# A nanobody against a 4'-phosphopantetheinyl transferase

This site mixes acidic and basic side chains with exposed aromatic rings. A binder has to cover the greasy surface without stranding charged groups away from water or a partner. The target is a 4'-phosphopantetheinyl transferase domain-containing protein from Anaerovibrio, and the binder is a nanobody. Every structure and outcome here is computed, and none is measured.

Target sequence: MTDMVHNINVKVYIADSSKLQDKELFQQLYDNANEYRKEKIDKTEEQREKQAALAAGVLLSRALKEAGYKEQELELQFNSNGKPFYSKHPELGFSLAYSGDRAMCAIAIADGPIGAEIGCDVEENTKELAAYLDEYNMTADKWTRLESYAKATQADMESLFYGSASVIPGFIFSHPELDDNYKYNICCRTKIPSENIIVVDLTK

Starting nanobody: DVQLQASGGGSVQAGGSLRLSCVASQNLSSFASIGWYRQVPGSQRERVALILLMAEYYAGSVEGRFTISRDNAKNSIYLQMNNLKPEDSAVYYCRARSYDTYWGQGTQVTVSS

Predicted structure:
Amino acid sequence: MTDMVHNINVKVYIADSSKLQDKELFQQLYDNANEYRKEKIDKTEEQREKQAALAAGVLLSRALKEAGYKEQELELQFNSNGKPFYSKHPELGFSLAYSGDRAMCAIAIADGPIGAEIGCDVEENTKELAAYLDEYNMTADKWTRLESYAKATQADMESLFYGSASVIPGFIFSHPELDDNYKYNICCRTKIPSENIIVVDLTK
Amino acid sequence: DVQLQASGGGSVQAGGSLRLSCVASQNLSSFASIGWYRQVPGSQRERVALILLMAEYYAGSVEGRFTISRDNAKNSIYLQMNNLKPEDSAVYYCRARSYDTYWGQGTQVTVSS
Repeated sequence: MTDMVHNINVKVYIADSSKLQDKELFQQLYDNANEYRKEKIDKTEEQREKQAALAAGVLLSRALKEAGYKEQELELQFNSNGKPFYSKHPELGFSLAYSGDRAMCAIAIADGPIGAEIGCDVEENTKELAAYLDEYNMTADKWTRLESYAKATQADMESLFYGSASVIPGFIFSHPELDDNYKYNICCRTKIPSENIIVVDLTK
Repeated sequence: DVQLQASGGGSVQAGGSLRLSCVASQNLSSFASIGWYRQVPGSQRERVALILLMAEYYAGSVEGRFTISRDNAKNSIYLQMNNLKPEDSAVYYCRARSYDTYWGQGTQVTVSS
């Protein structure tokens, strides 16, 4: 009876990017990456960050393929807030994040652009980060919640941090607990079944 | 795509000052973090100064000498570097994070003794 019930399918892909320390595997995956991802990797000096950036791109490519898209036929564009999107596919939303030795990709396929709104975040919870966040009565859990929401809604981070942003109803958070050293959050328009949170082995 | 353009590097005598600028192609308030890193050849890039969660964060080696600031209307951040030392010689990079991680091109700072 409600017109709020839509067919929204969300999948989340998470990987240990340290597997890309294997130079041969890194090169194989890099050679297959799109030009945008190659540019991000090439501008990065730190090898761990290169590995995580590449892994995030690989996860997106696999997510798109599993969803029935041909990535080379998709036209990547960026809106005025810098959010990447595929202009001819308003049914398709995605979000990438990477930190330390982890990468993630969240993908949403819905009837239209509102159901496809999605954001994700992962943070390596180091002692340095934890101490900094504690100064502001904040945790990595709360940070990933805030950042995933900002990415899903395109809300202003400053306004969200100070509590002055209007709340947009209808967003649901998922925070899989996969390991102690990393905090994850996904913000989207539906609950995510646990079987749709997929740990990817990049060596396979 | 988000672009960052760093500028303002140059050569200066020890004790002198320089001001670096970084212009972003999107509103600064949308970034989770934005700031300055530096790199000496053969070393990892090190964090110098950031705006993170709207607060300023400084490496201990530059605290009291360097000041990060922002001008949201110009989509710009700045690094005012005072009392420069030869140890501050490096390539300085602007870095930001939101939907992805973004690096600007470097700008060389050289401090002579």

Numbering runs sequentially along each chain, without an antibody scheme. Each mutant is built on and compared with the baseline, the best design so far. Swaps are always in the binder, and the residues they touch belong to the target.

## The charged contacts of CDR3

The first mutant combines R to K at position 95 with R to Y at position 97, both in CDR3. R95 forms a salt bridge with target E49, and R97 with D121, E123 and E147. Predicted affinity decreases sharply. K95 keeps its bridge, but Y97 only grazes the acidic cluster. Leaving those carboxylates without a positive partner is the likely cost, though the swaps are not separated here.

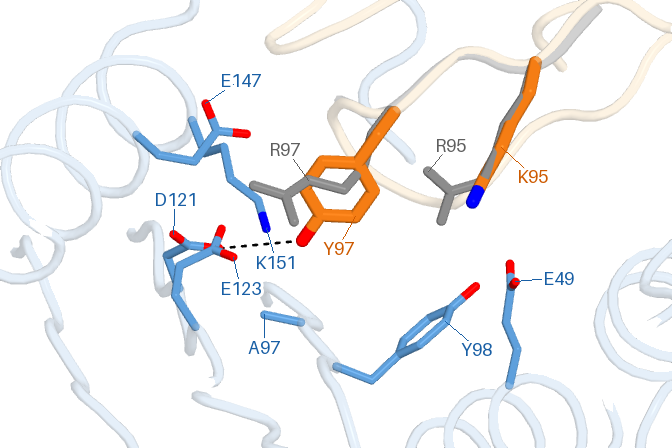
R97Y and R95K near target E49, D121, E123 and E147, with old side chains gray, new ones orange and target residues blue. Only one of the repeated predictions is pictured each time, with dashes for its possible hydrogen bonds; the text goes by what most predictions agree on, which may be fewer bonds.

## CDR1 and the CDR2 face

Next come S to Y at position 30 in CDR1 and A to I at position 55 in CDR2. S30 hardly reaches target D156 and M157, while A55 rests on Y136. The modelled interaction gets stronger, and both swaps enter the baseline. Y30 lies against N81, A155 and D156, and I55 against Y132, Y136 and F161. Larger side chains plausibly fill unused space, but neither can take sole credit.

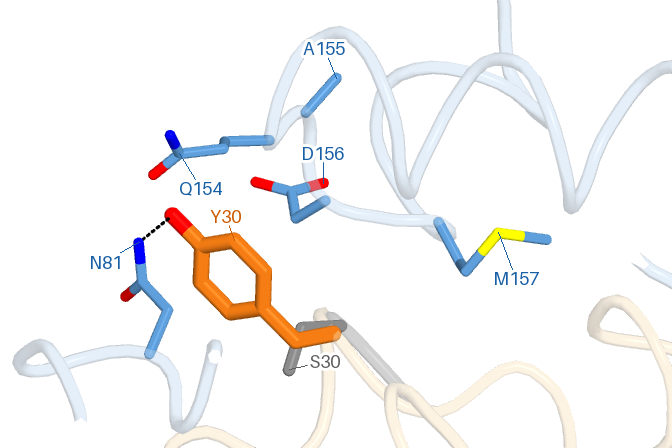
S30Y beside target N81, A155 and D156.

Also in CDR2, Y to R at position 57 replaces a ring that leans on target Y132 and hydrogen-bonds to E128. This mutant outperforms the baseline in silico and is carried forward. R57 gives up the E128 bond, stays against Y132 and forms a salt bridge with E135. Arginine probably suits the spot because its long chain can lie on a ring while its charged tip reaches an acid.

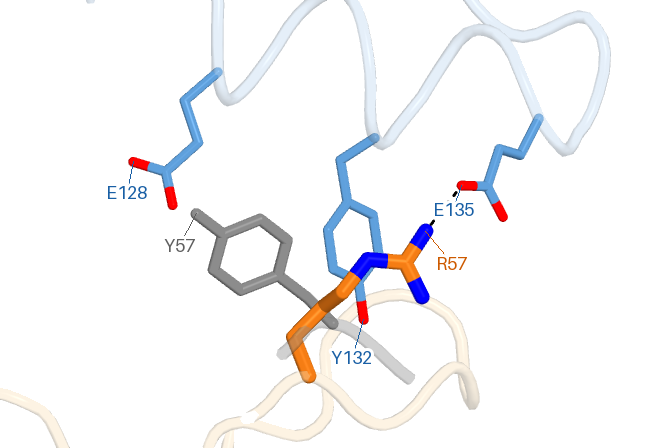
Y57R with target E128, Y132 and E135.

L to I at position 53 is paired with R to I at position 57. In CDR2, L53 nestles among target L133, Y136, W143 and F161, while R57 holds Y132 and E135. The modelled interaction gets weaker. I53 picks up M157 but loses L133 and Y136, and I57 cannot bridge to E135. Either the altered branching or the missing charge could be responsible.

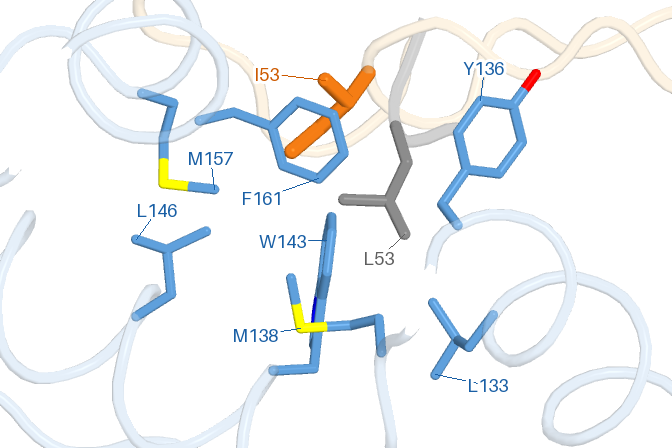
L53I among target L133, Y136, W143, M157 and F161.

E to T at position 56 changes a CDR2 residue that only brushes target Y132. Predicted affinity is essentially unchanged, so the baseline stands. T56 is just as distant, which suggests that this side chain contributes little.

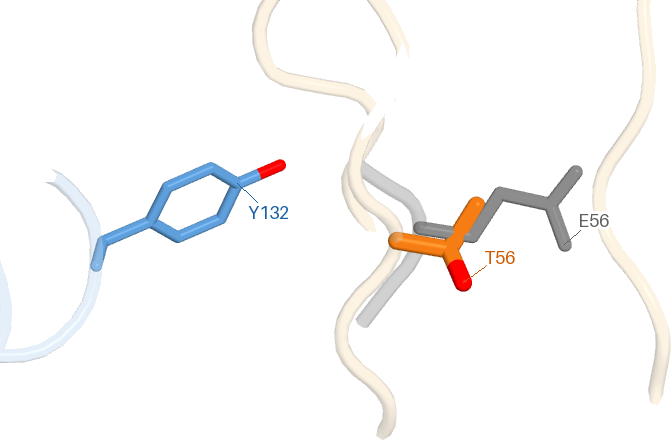
E56T near target Y132.

## The central contacts and the CDR3 loop

One mutant joins A to K at position 32 in CDR1 with Y to E at position 102 in CDR3. A32 sits against target W143 and E147, and Y102 against K40. The pair underperforms in silico. K32 gains salt bridges with D121 and E123, and E102 with K40 and K43, but binder R97 loses E147 and binder R57 loses E135. The lysine may crowd R97 and compete for its acids. New salt bridges need not add up to a gain.

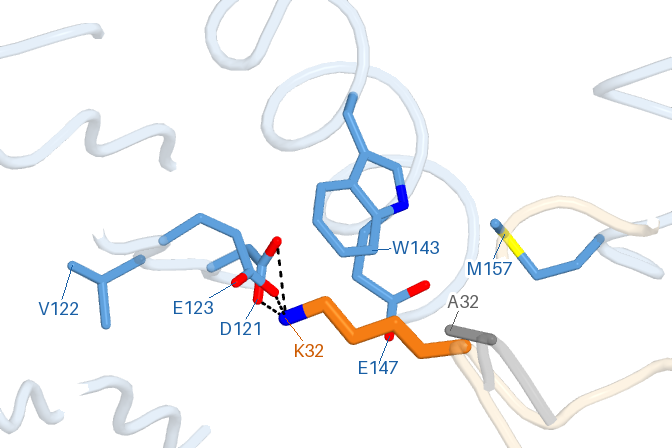
A32K with target D121, E123, W143 and E147.

Another combines L to A at position 53 with Y to R at position 99. L53 occupies the target's hydrophobic patch, and Y99 in CDR3 covers G82, K83, P84 and K151. The modelled interaction gets much weaker. The nanobody adopts a different pose, with A53 touching only Y136 and F161, and R99 finding no stable partner. Lost packing at either place may contribute, as may a positive charge placed near two target lysines.

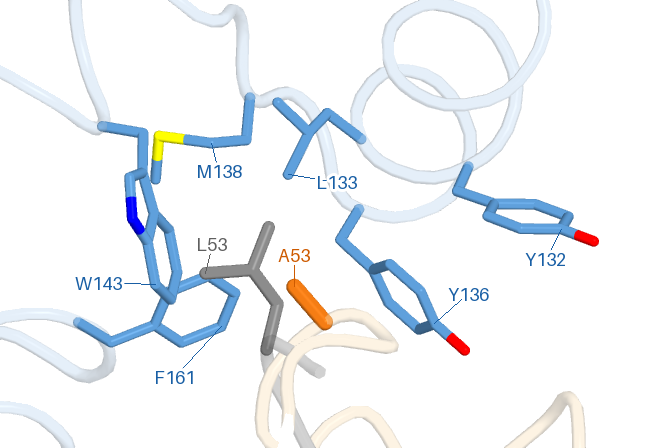
L53A with target L133, Y136, W143 and F161.

A to V at position 32 comes with D to Y at position 100. A32 touches target W143 and E147, while D100 in CDR3 hydrogen-bonds to Y36 and Y98, bridges to R37 and lies against K40. A large decrease in predicted affinity follows. V32 adds M157, and Y100 trades the polar network for packing on Y36, P84 and L96. Losing that network seems costly, although the valine may share the blame.

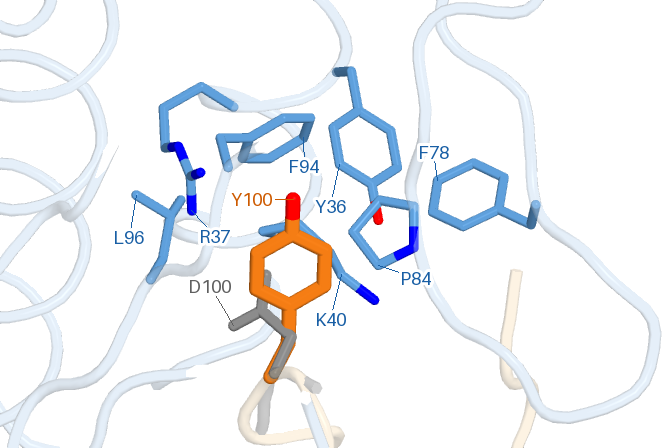
D100Y with target Y36, R37, K40, P84 and L96.

R to F at position 97, made alone, replaces the arginine that bridges to target E123 and E147 in this baseline. The mutant underperforms by a wide margin in silico. F97 makes only glancing contact with D121 and E147. As with tyrosine earlier, a neutral ring appears to be a poor substitute for a cation among these acids.

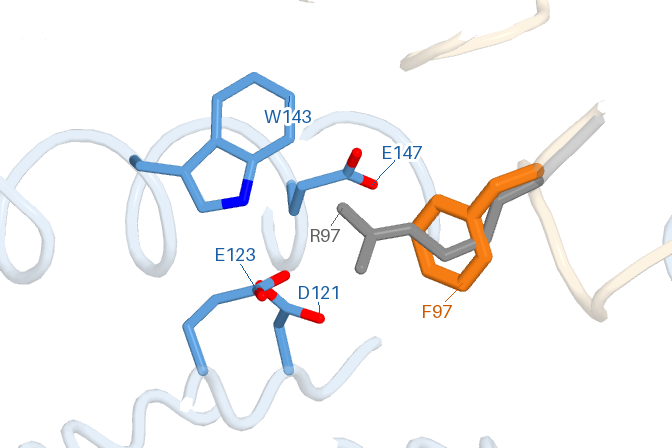
R97F near target D121, E123 and E147.

A to I at position 32 enlarges the methyl group lying against target W143 and E147. Predicted affinity decreases. I32 keeps both neighbours and adds M157, so the contacts alone do not explain the loss. Since the lysine and valine mutants also fare badly, the space may be too tight for more bulk.

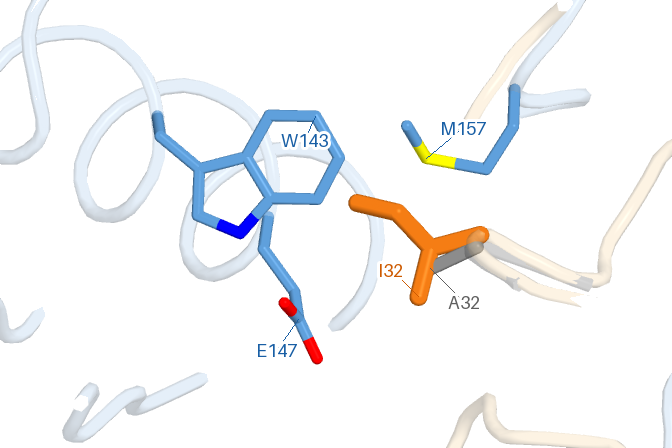
A32I against target W143, E147 and M157.

## The aromatic surface and its edges

I to V at position 55 trims a side chain that rests on target Y132 and Y136. The modelled interaction holds steady, and isoleucine stays. V55 reaches both rings, so the extra carbon seems dispensable.

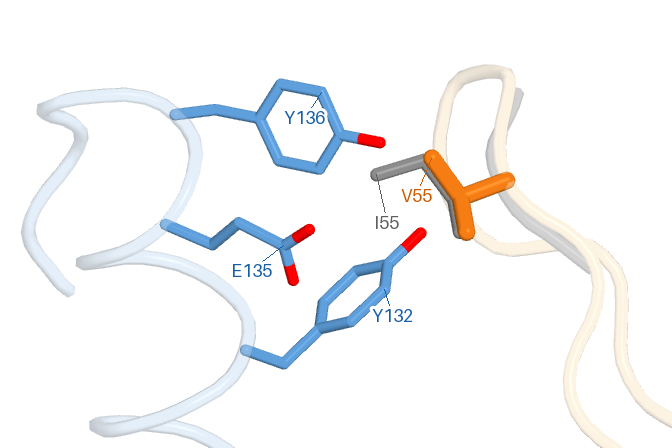
I55V beside target Y132 and Y136.

I to Y at position 55 is then combined with R to K at position 95. I55 lies on the same two target tyrosines, and R95 pairs with E49. In silico, the mutant is level with the baseline, and neither swap is kept. Y55 packs against Y136 and F161 and retains the backbone hydrogen bond to Y132, while K95 preserves the salt bridge. Either cation apparently serves E49, which points to position 97 as the trouble in the first mutant.

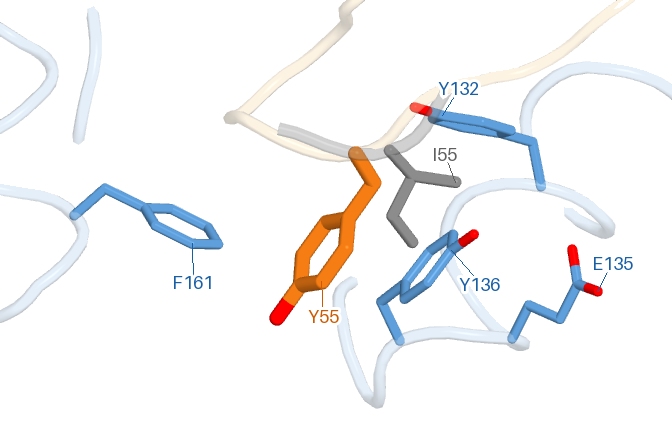
I55Y, from the double mutant, with target Y132, Y136 and F161.

On its own, I to Y at position 55 again replaces the isoleucine on target Y132 and Y136. Predicted affinity stays about the same, as does the baseline. Y55 once more reaches Y136 and F161, suggesting an accommodating surface. This also makes it unlikely that the previous two swaps cancelled each other.

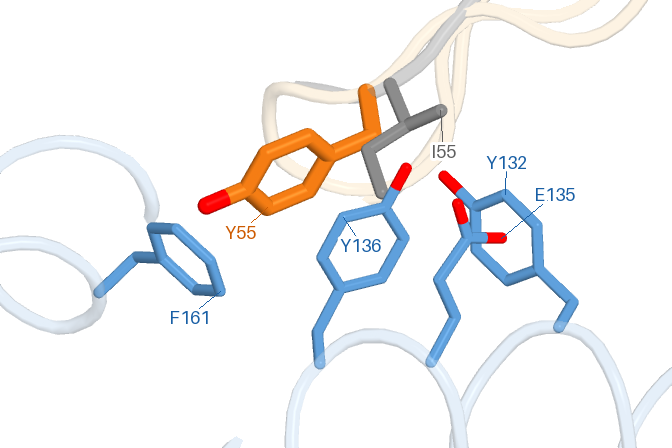
I55Y, as a single swap, with target Y132, Y136 and F161.

L to F at position 52 accompanies R to H at position 97. L52 in CDR2 contacts target Y132 and W143, and R97 pairs with E123 and E147. Together the swaps underperform in silico. F52 spreads onto L133 and Y136 as well, but H97 scarcely meets E147. Histidine is short and mostly uncharged at neutral pH, so the lost bridges are the likelier cause, and the phenylalanine's own effect remains unknown.

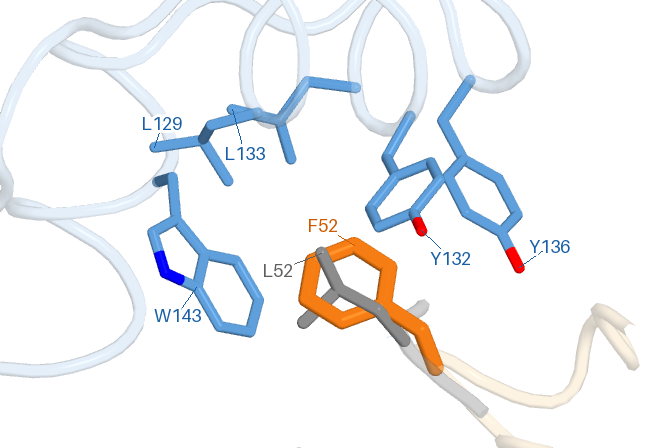
L52F among target Y132, L133, Y136 and W143.

L to M at position 52 alters only the leucine against target Y132 and W143. There is no clear change in the modelled interaction, and leucine remains. M52 keeps both rings and adds L129, while its backbone hydrogen bond moves from Y132 to Y136. A flexible hydrophobic chain seems to do the same job.

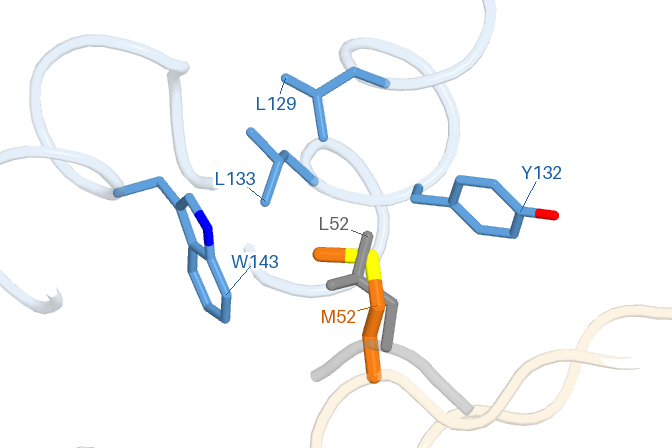
L52M with target L129, Y132 and W143.

F to L at position 31 changes a CDR1 residue that barely reaches target M157. The mutant matches the baseline in silico and is not adopted. L31 is equally marginal, probably because this position lies outside the main contact surface.

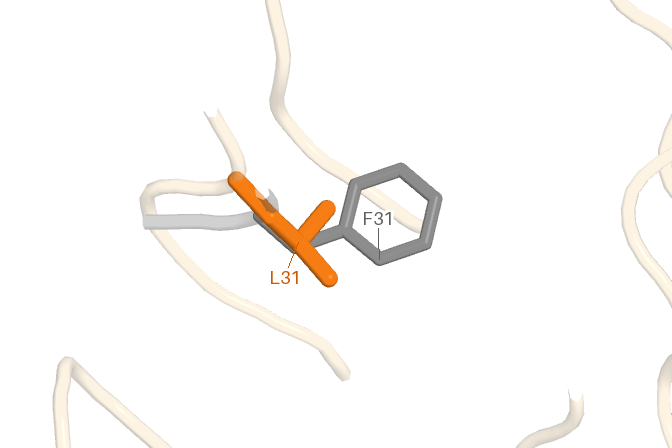
F31L, with no target residue close enough to be drawn.

## What the target wants from a binder

The best design carries S to Y at position 30, A to I at position 55 and Y to R at position 57. Its predicted affinity is far higher than that of the start, and its interface is modelled with confidence.

Final nanobody: DVQLQASGGGSVQAGGSLRLSCVASQNLSYFASIGWYRQVPGSQRERVALILLMIERYAGSVEGRFTISRDNAKNSIYLQMNNLKPEDSAVYYCRARSYDTYWGQGTQVTVSS

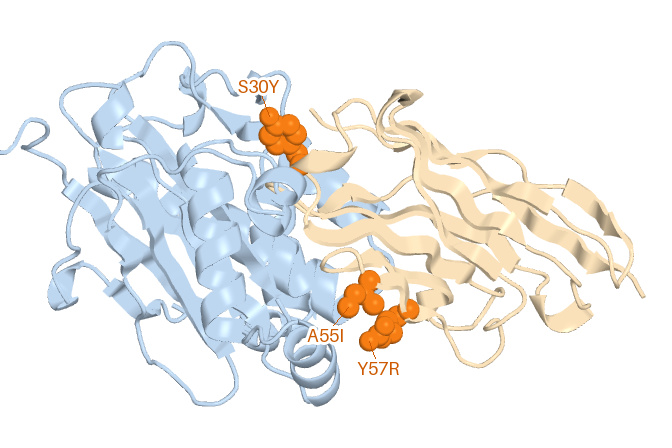
The whole final complex, with the target pale blue, the binder pale orange and side chains that differ from the start as orange spheres.

The predictions favor matched charges around hydrophobic packing. The clearest need is binder R97 facing target E123 and E147. They also favor arginine at position 57 for E135, and either arginine or lysine at position 95 for E49. Binder D100, which meets target R37, Y36 and Y98, and binder Y99, over target G82 to P84, look worth keeping, though each is changed only alongside another swap.

On the target's aromatic face of Y132, Y136, W143 and F161, the models accept leucine or methionine at position 52 and isoleucine, valine or tyrosine at position 55. Leucine remains the best-supported choice at position 53. Tyrosine at position 30 covers target N81, A155 and D156, although its benefit is not separated from that of binder I55. Positions 31 and 56 seem to matter little.

The predictions argue against neutral rings at position 97, against side chains larger than alanine at position 32, and against adding contacts at the expense of established salt bridges.